Engineer: The target is an Apea-like HEPN domain-containing protein from Pseudomonas: MDKINQTLEDILMTTASPIESLKIPKELVFEFLAVFSRFEFSLKESGYFRKSRHDTVEADWVKFTESMALHFDEIDSPNLSSAIEYLTKEPPQQQIVEGGSLNWRPLTFKPEQTLAAKAFLAVRMTRNNLFHGGKHSPHSAEGRDEKLIKSSLIILDYCINTHKDIKFDYETYAF

The starting minibinder is: MLTKEERKEILKKIAKKYGPSEKFAEMLDSDFFQFEDEFEDEFENMDPETRKEYEKELEYYEQNFLQFFAQFAKEFFKKRS

This is the structural model for those sequences.
């Protein structure tokens, strides 16, 4: 049995997903990852792409962030403002190298970053941390990851409904 | 760790079996490691023991992604026969 088929069999035989150990409703996790991936693909289809350090095409979050900066200055929705505040004041954990070992600390922001830049970095980190299992939040309070995901979805929904090119590309592709 | 080509083939096999499009699998995979690229410079400067831990974490991250995709495909995309 070749490596691909063996790996596939191992994956399919697993009785519990590490995602289920995150104490998050799995339907919410599935929604977030579907929305995030479709959004990120829509960034590239709408012209927000760049050449990666590995010569592949990747989403250009920096360019997209610049396009949204003024919109974030004009937010007057309490729900959206609360989501942004949560993600930027109580941000997700970031994996770091500290003292010769891997560790975790709250995501930190540079003083010159715009509110949009901070929010998008937190959204992207929330997505990535799902695949590190429970290591990013070994002592997190009940509902912490759920709130991070819900706040991230609010921000993504805002971007989709605010940016016409993103909305068009997001709604064109089906999963 | 799987190569990019090996991972893409596994995602295609899952999609073919359970019904999400190969395009959806491509969407999930294309930028999956973008953040992990931030550690490449630190990776080359890590001592051997920390580097081994980091490589093990990347394998765990990849396994979780593949397992999540399989579960997602089974639960939200049914292959019609």
């Amino acid at each position: 049995m070749d490596k691909i088929n063996q790996t596939l069999e191992d994956i399919l035989m697993t009785t519990a997903s590490p995602i289920e150990s995150l104490k998050i409703p799995k339907e919410l996790v599935f929604e977030f990852l579907a929305v995030f991936s479709r959004f990120e693909f829509s960034l590239k289809e709408s012209g927000y792409f760049r050449k990666s350090r590995h010569d592949t095409v990747e989403a250009d979050w920096v360019k997209f962030t610049e396009s949204m900066a003024l919109h974030f200055d004009e937010i007057d929705s309490p729900n959206l403002s609360s989501a942004i505040e949560y993600l930027t004041k109580e941000p997700p954990q970031q994996q770091i190298v500290e003292g010769g070992s891997l560790n975790w600390r709250p995501l930190t922001f540079k003083p010159e970053q715009t509110l949009a830049a901070k929010a998008f970095l937190a959204v992207r980190m929330t997505r990535n941390n799902l695949f590190h299992g429970g290591k990013h939040s070994p002592h997190s309070a009940e509902g912490r990851d759920e709130k991070l995901i819900k706040s991230s979805l609010i921000i993504l929904d805002y971007c989709i409904n605010t940016h016409k090119d993103i909305k068009f590309d997001y709604e064109t592709y089906a999963f | 760790m799987l190569t990019k080509e090996e991972r893409k083939e596994i995602l295609k096999k899952i999609a073919k079996k359970y019904g999400p499009s190969e395009k959806f699998a491509e969407m999930l995979d294309s930028d999956f490691f973008q953040f992990e690229d931030e550690f490449e410079d630190e990776f080359e400067n890590m001592d051997p023991e920390t580097r081994k831990e980091y490589e093990k974490e990347l394998e765990y991250y990849e396994q979780n992604f593949l397992q999540f995709f399989a579960q997602f495909a089974k639960e939200f995309f049914k292959k019609r026969s």

Analyst: Every structure and binding outcome here is a prediction, with no measurement behind it.

Engineer: What does p.Ser21Arg do to the binder?

Analyst: Predicted binding is far weaker. Ser21, in a binder loop, only grazes the target's Ala174. With arginine the complex has no reliable pose, so contacts cannot explain the loss.

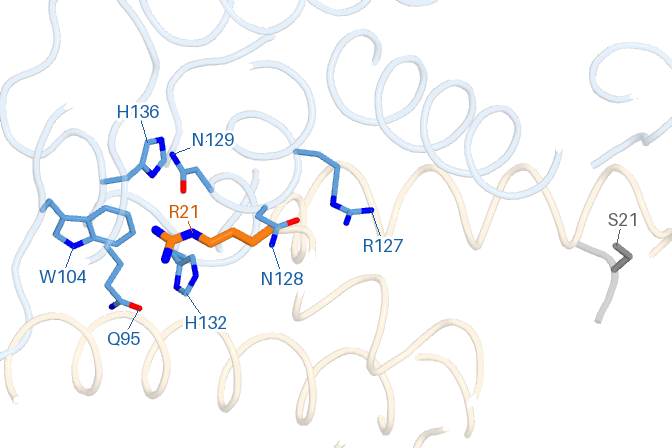
Here p.Ser21Arg is overlaid on the earlier pose, with the old side chain gray, the new one orange, and target residues including Arg127, Asn128 and His132 blue. Only one of the repeated predictions is pictured each time, with dashes for its possible hydrogen bonds; the description keeps to bonds found in a majority of the models.

Engineer: And p.Phe35Leu, in the second helix?

Analyst: The calculation favors it. Phenylalanine lies against the target's Leu121, Arg124, Met125 and Asn128, while leucine keeps only Arg124 and Met125. A smaller hydrophobic side chain may let the binder settle better, since its Phe43 and Phe68 gain contacts. This becomes the parent sequence.

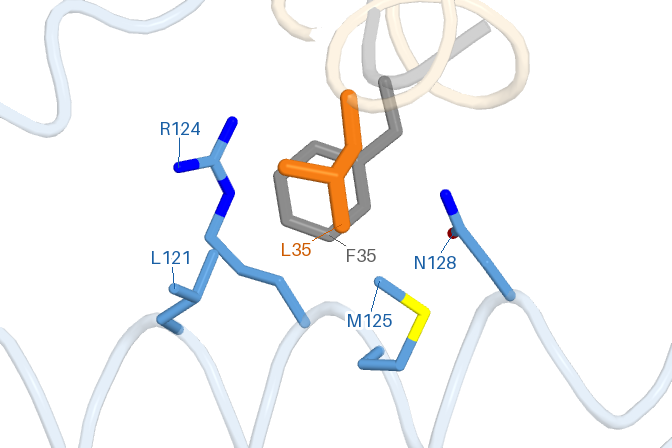
The mutation p.Phe35Leu is shown with target Leu121, Arg124, Met125 and Asn128.

Engineer: What about p.Asp37Asn, nearby?

Analyst: Predicted binding is stronger. Aspartate hydrogen-bonds to the target's His54. Asparagine keeps that bond, adds one to Glu58 and rests against Arg53. A neutral amide that donates hydrogen bonds plausibly suits Glu58 better than another acid does. The mutation joins the parent sequence.

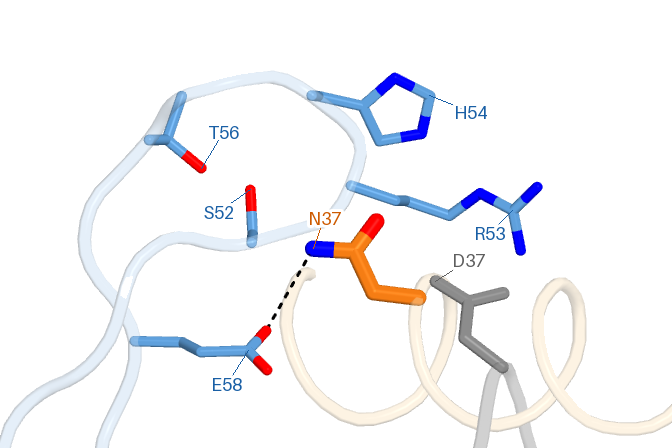
Target Arg53, His54 and Glu58 appear with p.Asp37Asn.

Engineer: How does p.Asp41Ile/p.Phe65Met fare?

Analyst: It is strongly disfavored by the calculation. Asp41 forms a salt bridge with the target's Arg53, whereas isoleucine finds no lasting partner. In the third helix, Met65 still touches target Phe131, but without an aromatic ring. Either change could be responsible.

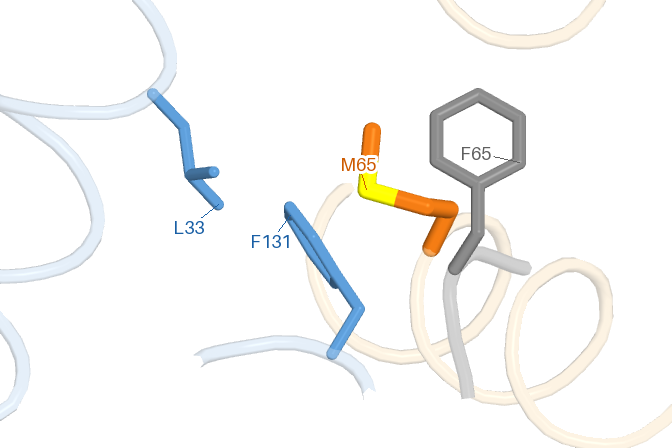
The p.Phe65Met site is drawn with target Leu33 and Phe131.

Engineer: Does p.Tyr60Trp/p.Glu75Met change things?

Analyst: Predicted binding becomes much weaker. Tryptophan extends the tyrosine's contact with target His132 to Gly133 and Lys135. Methionine trades the glutamate's salt bridge with target Lys26 for contact with Phe30. Losing that charge pair may matter, but the effects cannot be separated.

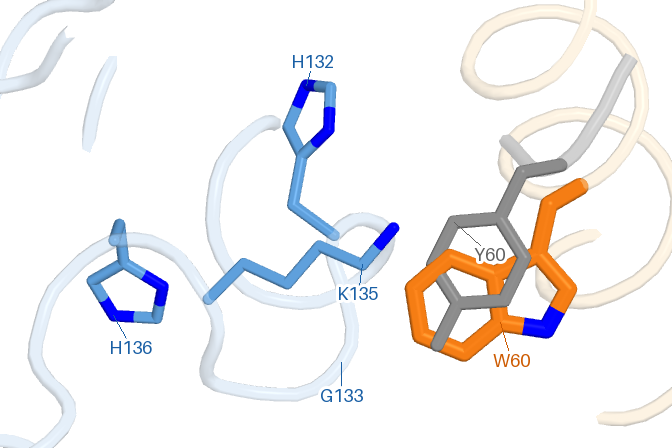
Target His132, Gly133, Lys135 and His136 accompany p.Tyr60Trp.

Engineer: What happens with p.Gln67Ile?

Analyst: The calculation heavily disfavors it. Glutamine in the third helix sits against the target's Thr14 and Pro18, and isoleucine keeps both and adds Ile11. The local contacts don't explain the drop, though glutamine can hydrogen-bond to Thr14, as in the starting design, and isoleucine's side chain cannot.

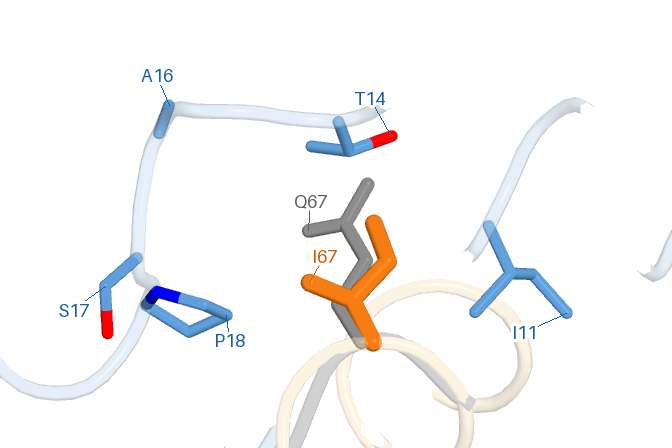
The mutation p.Gln67Ile is shown near target Ile11, Thr14 and Pro18.

Engineer: And p.Phe65Tyr?

Analyst: Predicted binding is far weaker. Both rings meet the target's Phe131, but the binder's Met27 loses Ser37 and Arg38. The added hydroxyl may be poorly accommodated in a hydrophobic spot.

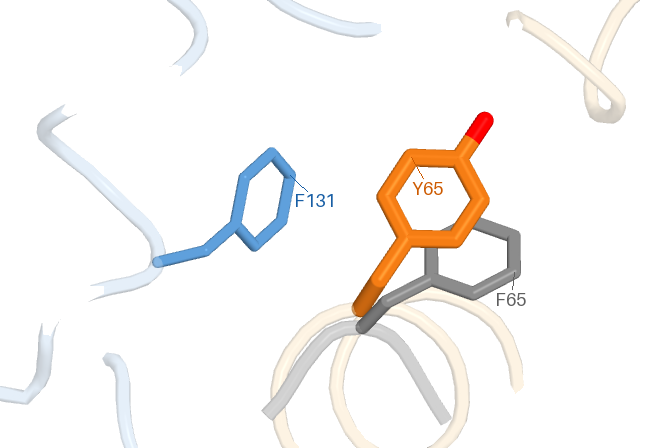
Target Phe131 is drawn with p.Phe65Tyr.

Engineer: Back in the second helix, what does p.Met27Ile do?

Analyst: It makes predicted binding much weaker. Methionine reaches the target's Ser37, Arg38, Phe41 and Phe175. Isoleucine gains Tyr173 but loses Arg38 and Phe175, and the binder's Asp31 loses its hydrogen bond to Ser37. Branching next to the backbone may be a poor fit here.

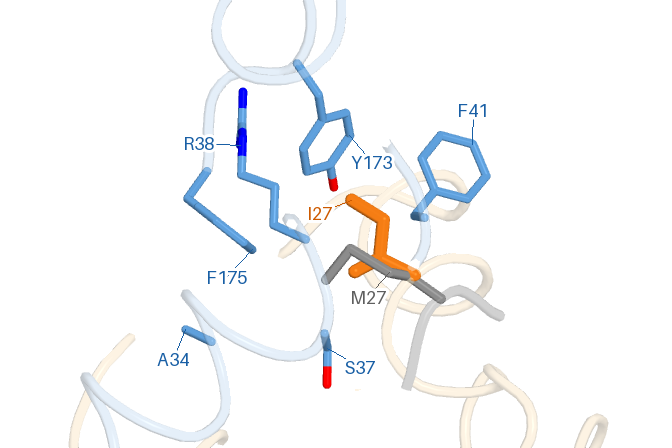
Target Ser37, Arg38, Phe41, Tyr173 and Phe175 appear around p.Met27Ile.

Engineer: How about p.Lys23Met/p.Phe68Val?

Analyst: The pair is sharply disfavored by the calculation. Met23 keeps the lysine's contact with target Phe175 and adds Ala34. Phe68 fills a hydrophobic patch of target Pro18, Ile19, Val29, Leu33, Leu130 and Phe131, and valine no longer reaches Val29, Leu33 or Leu130. That gap is a likely cause, though this round doesn't isolate it.

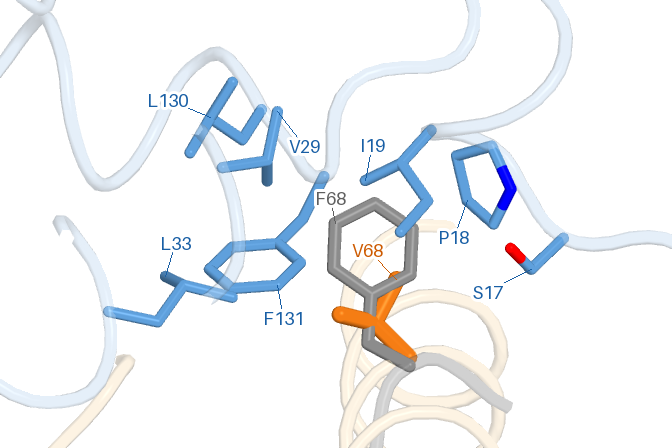
The p.Phe68Val site is shown with target Pro18, Ile19, Val29, Leu33, Leu130 and Phe131.

Engineer: What comes of p.Met46Ser?

Analyst: Predicted binding is essentially unchanged. Methionine, in the loop before the third helix, leans on the target's Val97, while serine has no stable contact. That interaction seems dispensable, but the parent sequence keeps Met46.

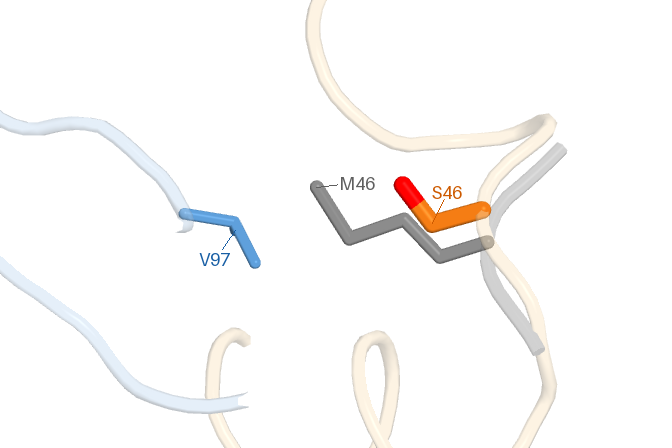
Target Val97 is drawn with p.Met46Ser.

Engineer: And p.Glu6Asp/p.Asp41Pro?

Analyst: Predicted binding is far weaker. In the first helix, the shorter Asp6 still touches target Ile4 but loses the salt bridge to Lys3. Pro41 touches target Arg53 without pairing with its charge, and proline can distort a helix. Either mutation might account for the result.

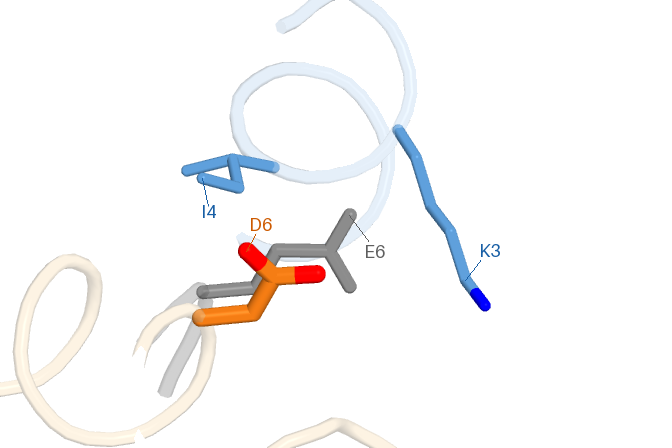
The mutation p.Glu6Asp appears with target Lys3 and Ile4.

Engineer: What is the effect of p.Met27Leu/p.Glu75Asp?

Analyst: This pair is favored by the calculation. Leucine keeps methionine's contacts with target Ser37, Arg38, Phe41 and Phe175, and aspartate retains the salt bridge to Lys26. Elsewhere, the binder's Phe24 reaches Phe30 and its Glu38 pairs with Arg127. Less flexible side chains may hold the same partners more cheaply, but neither mutation can be credited alone. Both enter the parent sequence.

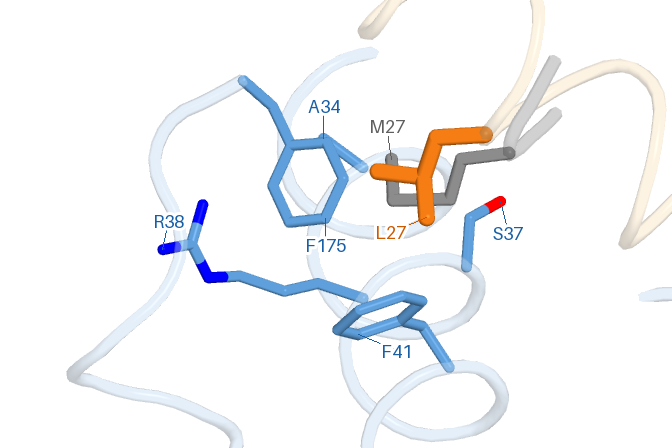
Target Ser37, Arg38, Phe41 and Phe175 are shown with p.Met27Leu.

Engineer: What does p.Phe68Val do by itself?

Analyst: Predicted binding is much weaker. Valine keeps only target Ile19, giving up Pro18, Leu33, Leu130 and Phe131. With no accompanying mutation, this supports the idea that the patch needs a large hydrophobic side chain.

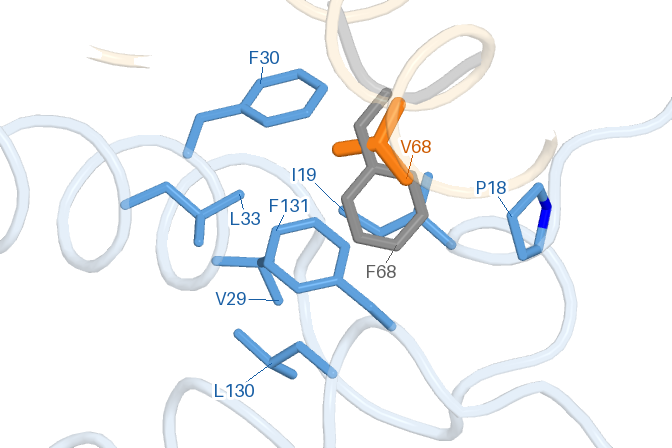
The mutation p.Phe68Val is drawn with target Pro18, Ile19, Leu33, Leu130 and Phe131.

Engineer: And p.Leu27Ile/p.Met46Leu?

Analyst: The calculation strongly disfavors it. Leu46 touches target Val97 just as methionine does, while Ile27 again misses Arg38 and Phe175. Given the earlier isoleucine result, position 27 is the likelier cause, suggesting that shape matters even at equal size.

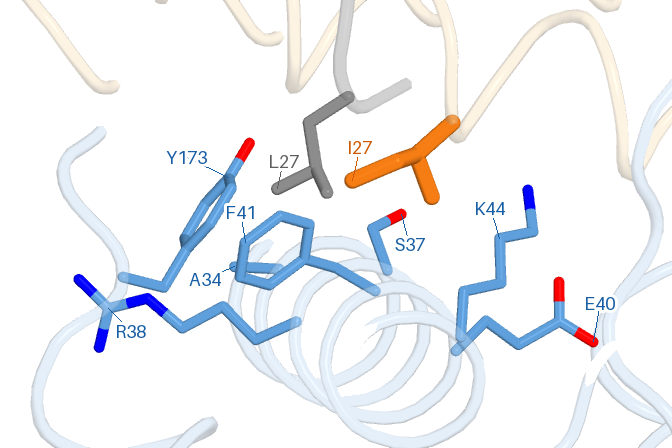
Target Ser37, Arg38 and Phe41 appear with p.Leu27Ile.

Engineer: How does p.Gln34Asp/p.Phe65Tyr turn out?

Analyst: It leaves predicted binding far weaker. Gln34, in the second helix, rests on target Glu58 and hydrogen-bonds to the Ala59 backbone. Aspartate loses that bond and puts negative charge near Glu40 and Glu58. Tyr65 still meets Phe131, but it is already disfavored alone, so the aspartate's share is uncertain.

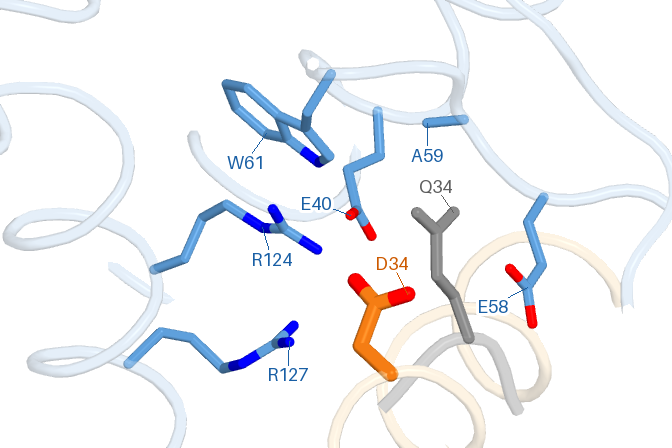
The mutation p.Gln34Asp is shown with target Glu40, Glu58 and Ala59.

Engineer: What about p.Gln71Glu, in the third helix?

Analyst: It is heavily disfavored by the calculation. Glutamate keeps the contact with target Ile19 and adds a hydrogen bond to Ser17, so the local contacts don't explain the loss. Placing a charge against hydrophobic Ile19 may be costly.

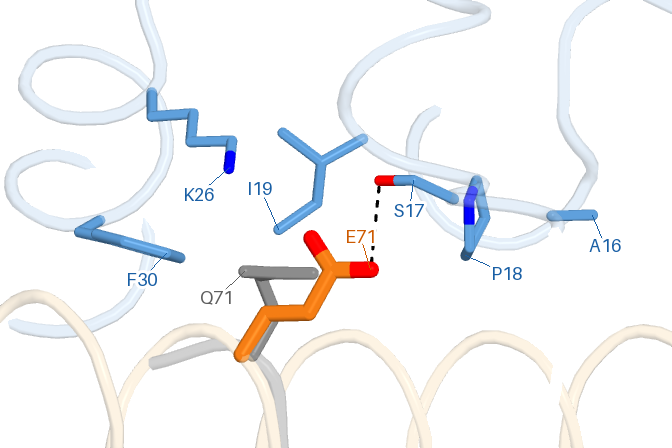
Target Ser17, Pro18 and Ile19 are drawn with p.Gln71Glu.

Engineer: Which design comes out best overall?

Analyst: The one carrying p.Met27Leu/p.Phe35Leu/p.Asp37Asn/p.Glu75Asp. Its modelled interface is confident, and its predicted binding is far stronger than the starting design's. Its sequence is: MLTKEERKEILKKIAKKYGPSEKFAELLDSDFFQLENEFEDEFENMDPETRKEYEKELEYYEQNFLQFFAQFAKDFFKKRS

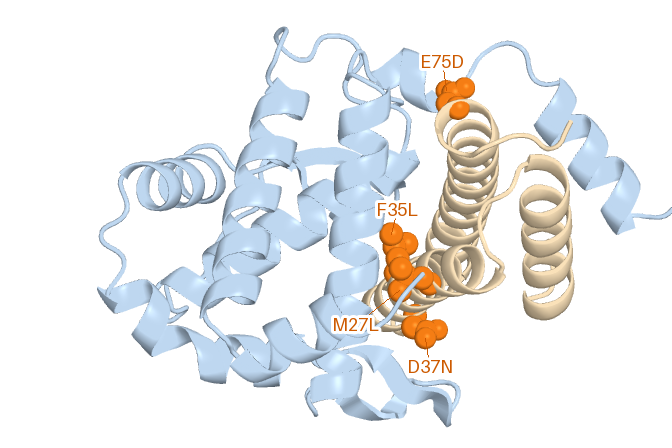
The whole final complex has the target in pale blue, the binder in pale orange and the changed side chains as orange spheres.

Engineer: So what does this target want from a binder?

Analyst: The predictions favor well-fitted hydrophobic side chains: Phe68 in the patch around target Ile19, Leu33 and Leu130, Phe65 against Phe131, leucine or methionine at 27 by Phe41 and Phe175, and leucine over phenylalanine at 35. They also favor neutral amides at binder positions 37, 67 and 71, and probably 34. Acids at binder positions 6, 41 and 75, facing target Lys3, Arg53 and Lys26, look worth keeping, although those positions change only in paired mutations. Position 46 appears tolerant.

The calculation argues against shrinking Phe68 to valine, adding a hydroxyl to Phe65, placing isoleucine at 27 or 67, arginine at 21 or glutamate at 71, and probably against acids at 34 or 37 near target Glu58. Extra contacts alone do not ensure stronger predicted binding; shape and charge seem to matter more.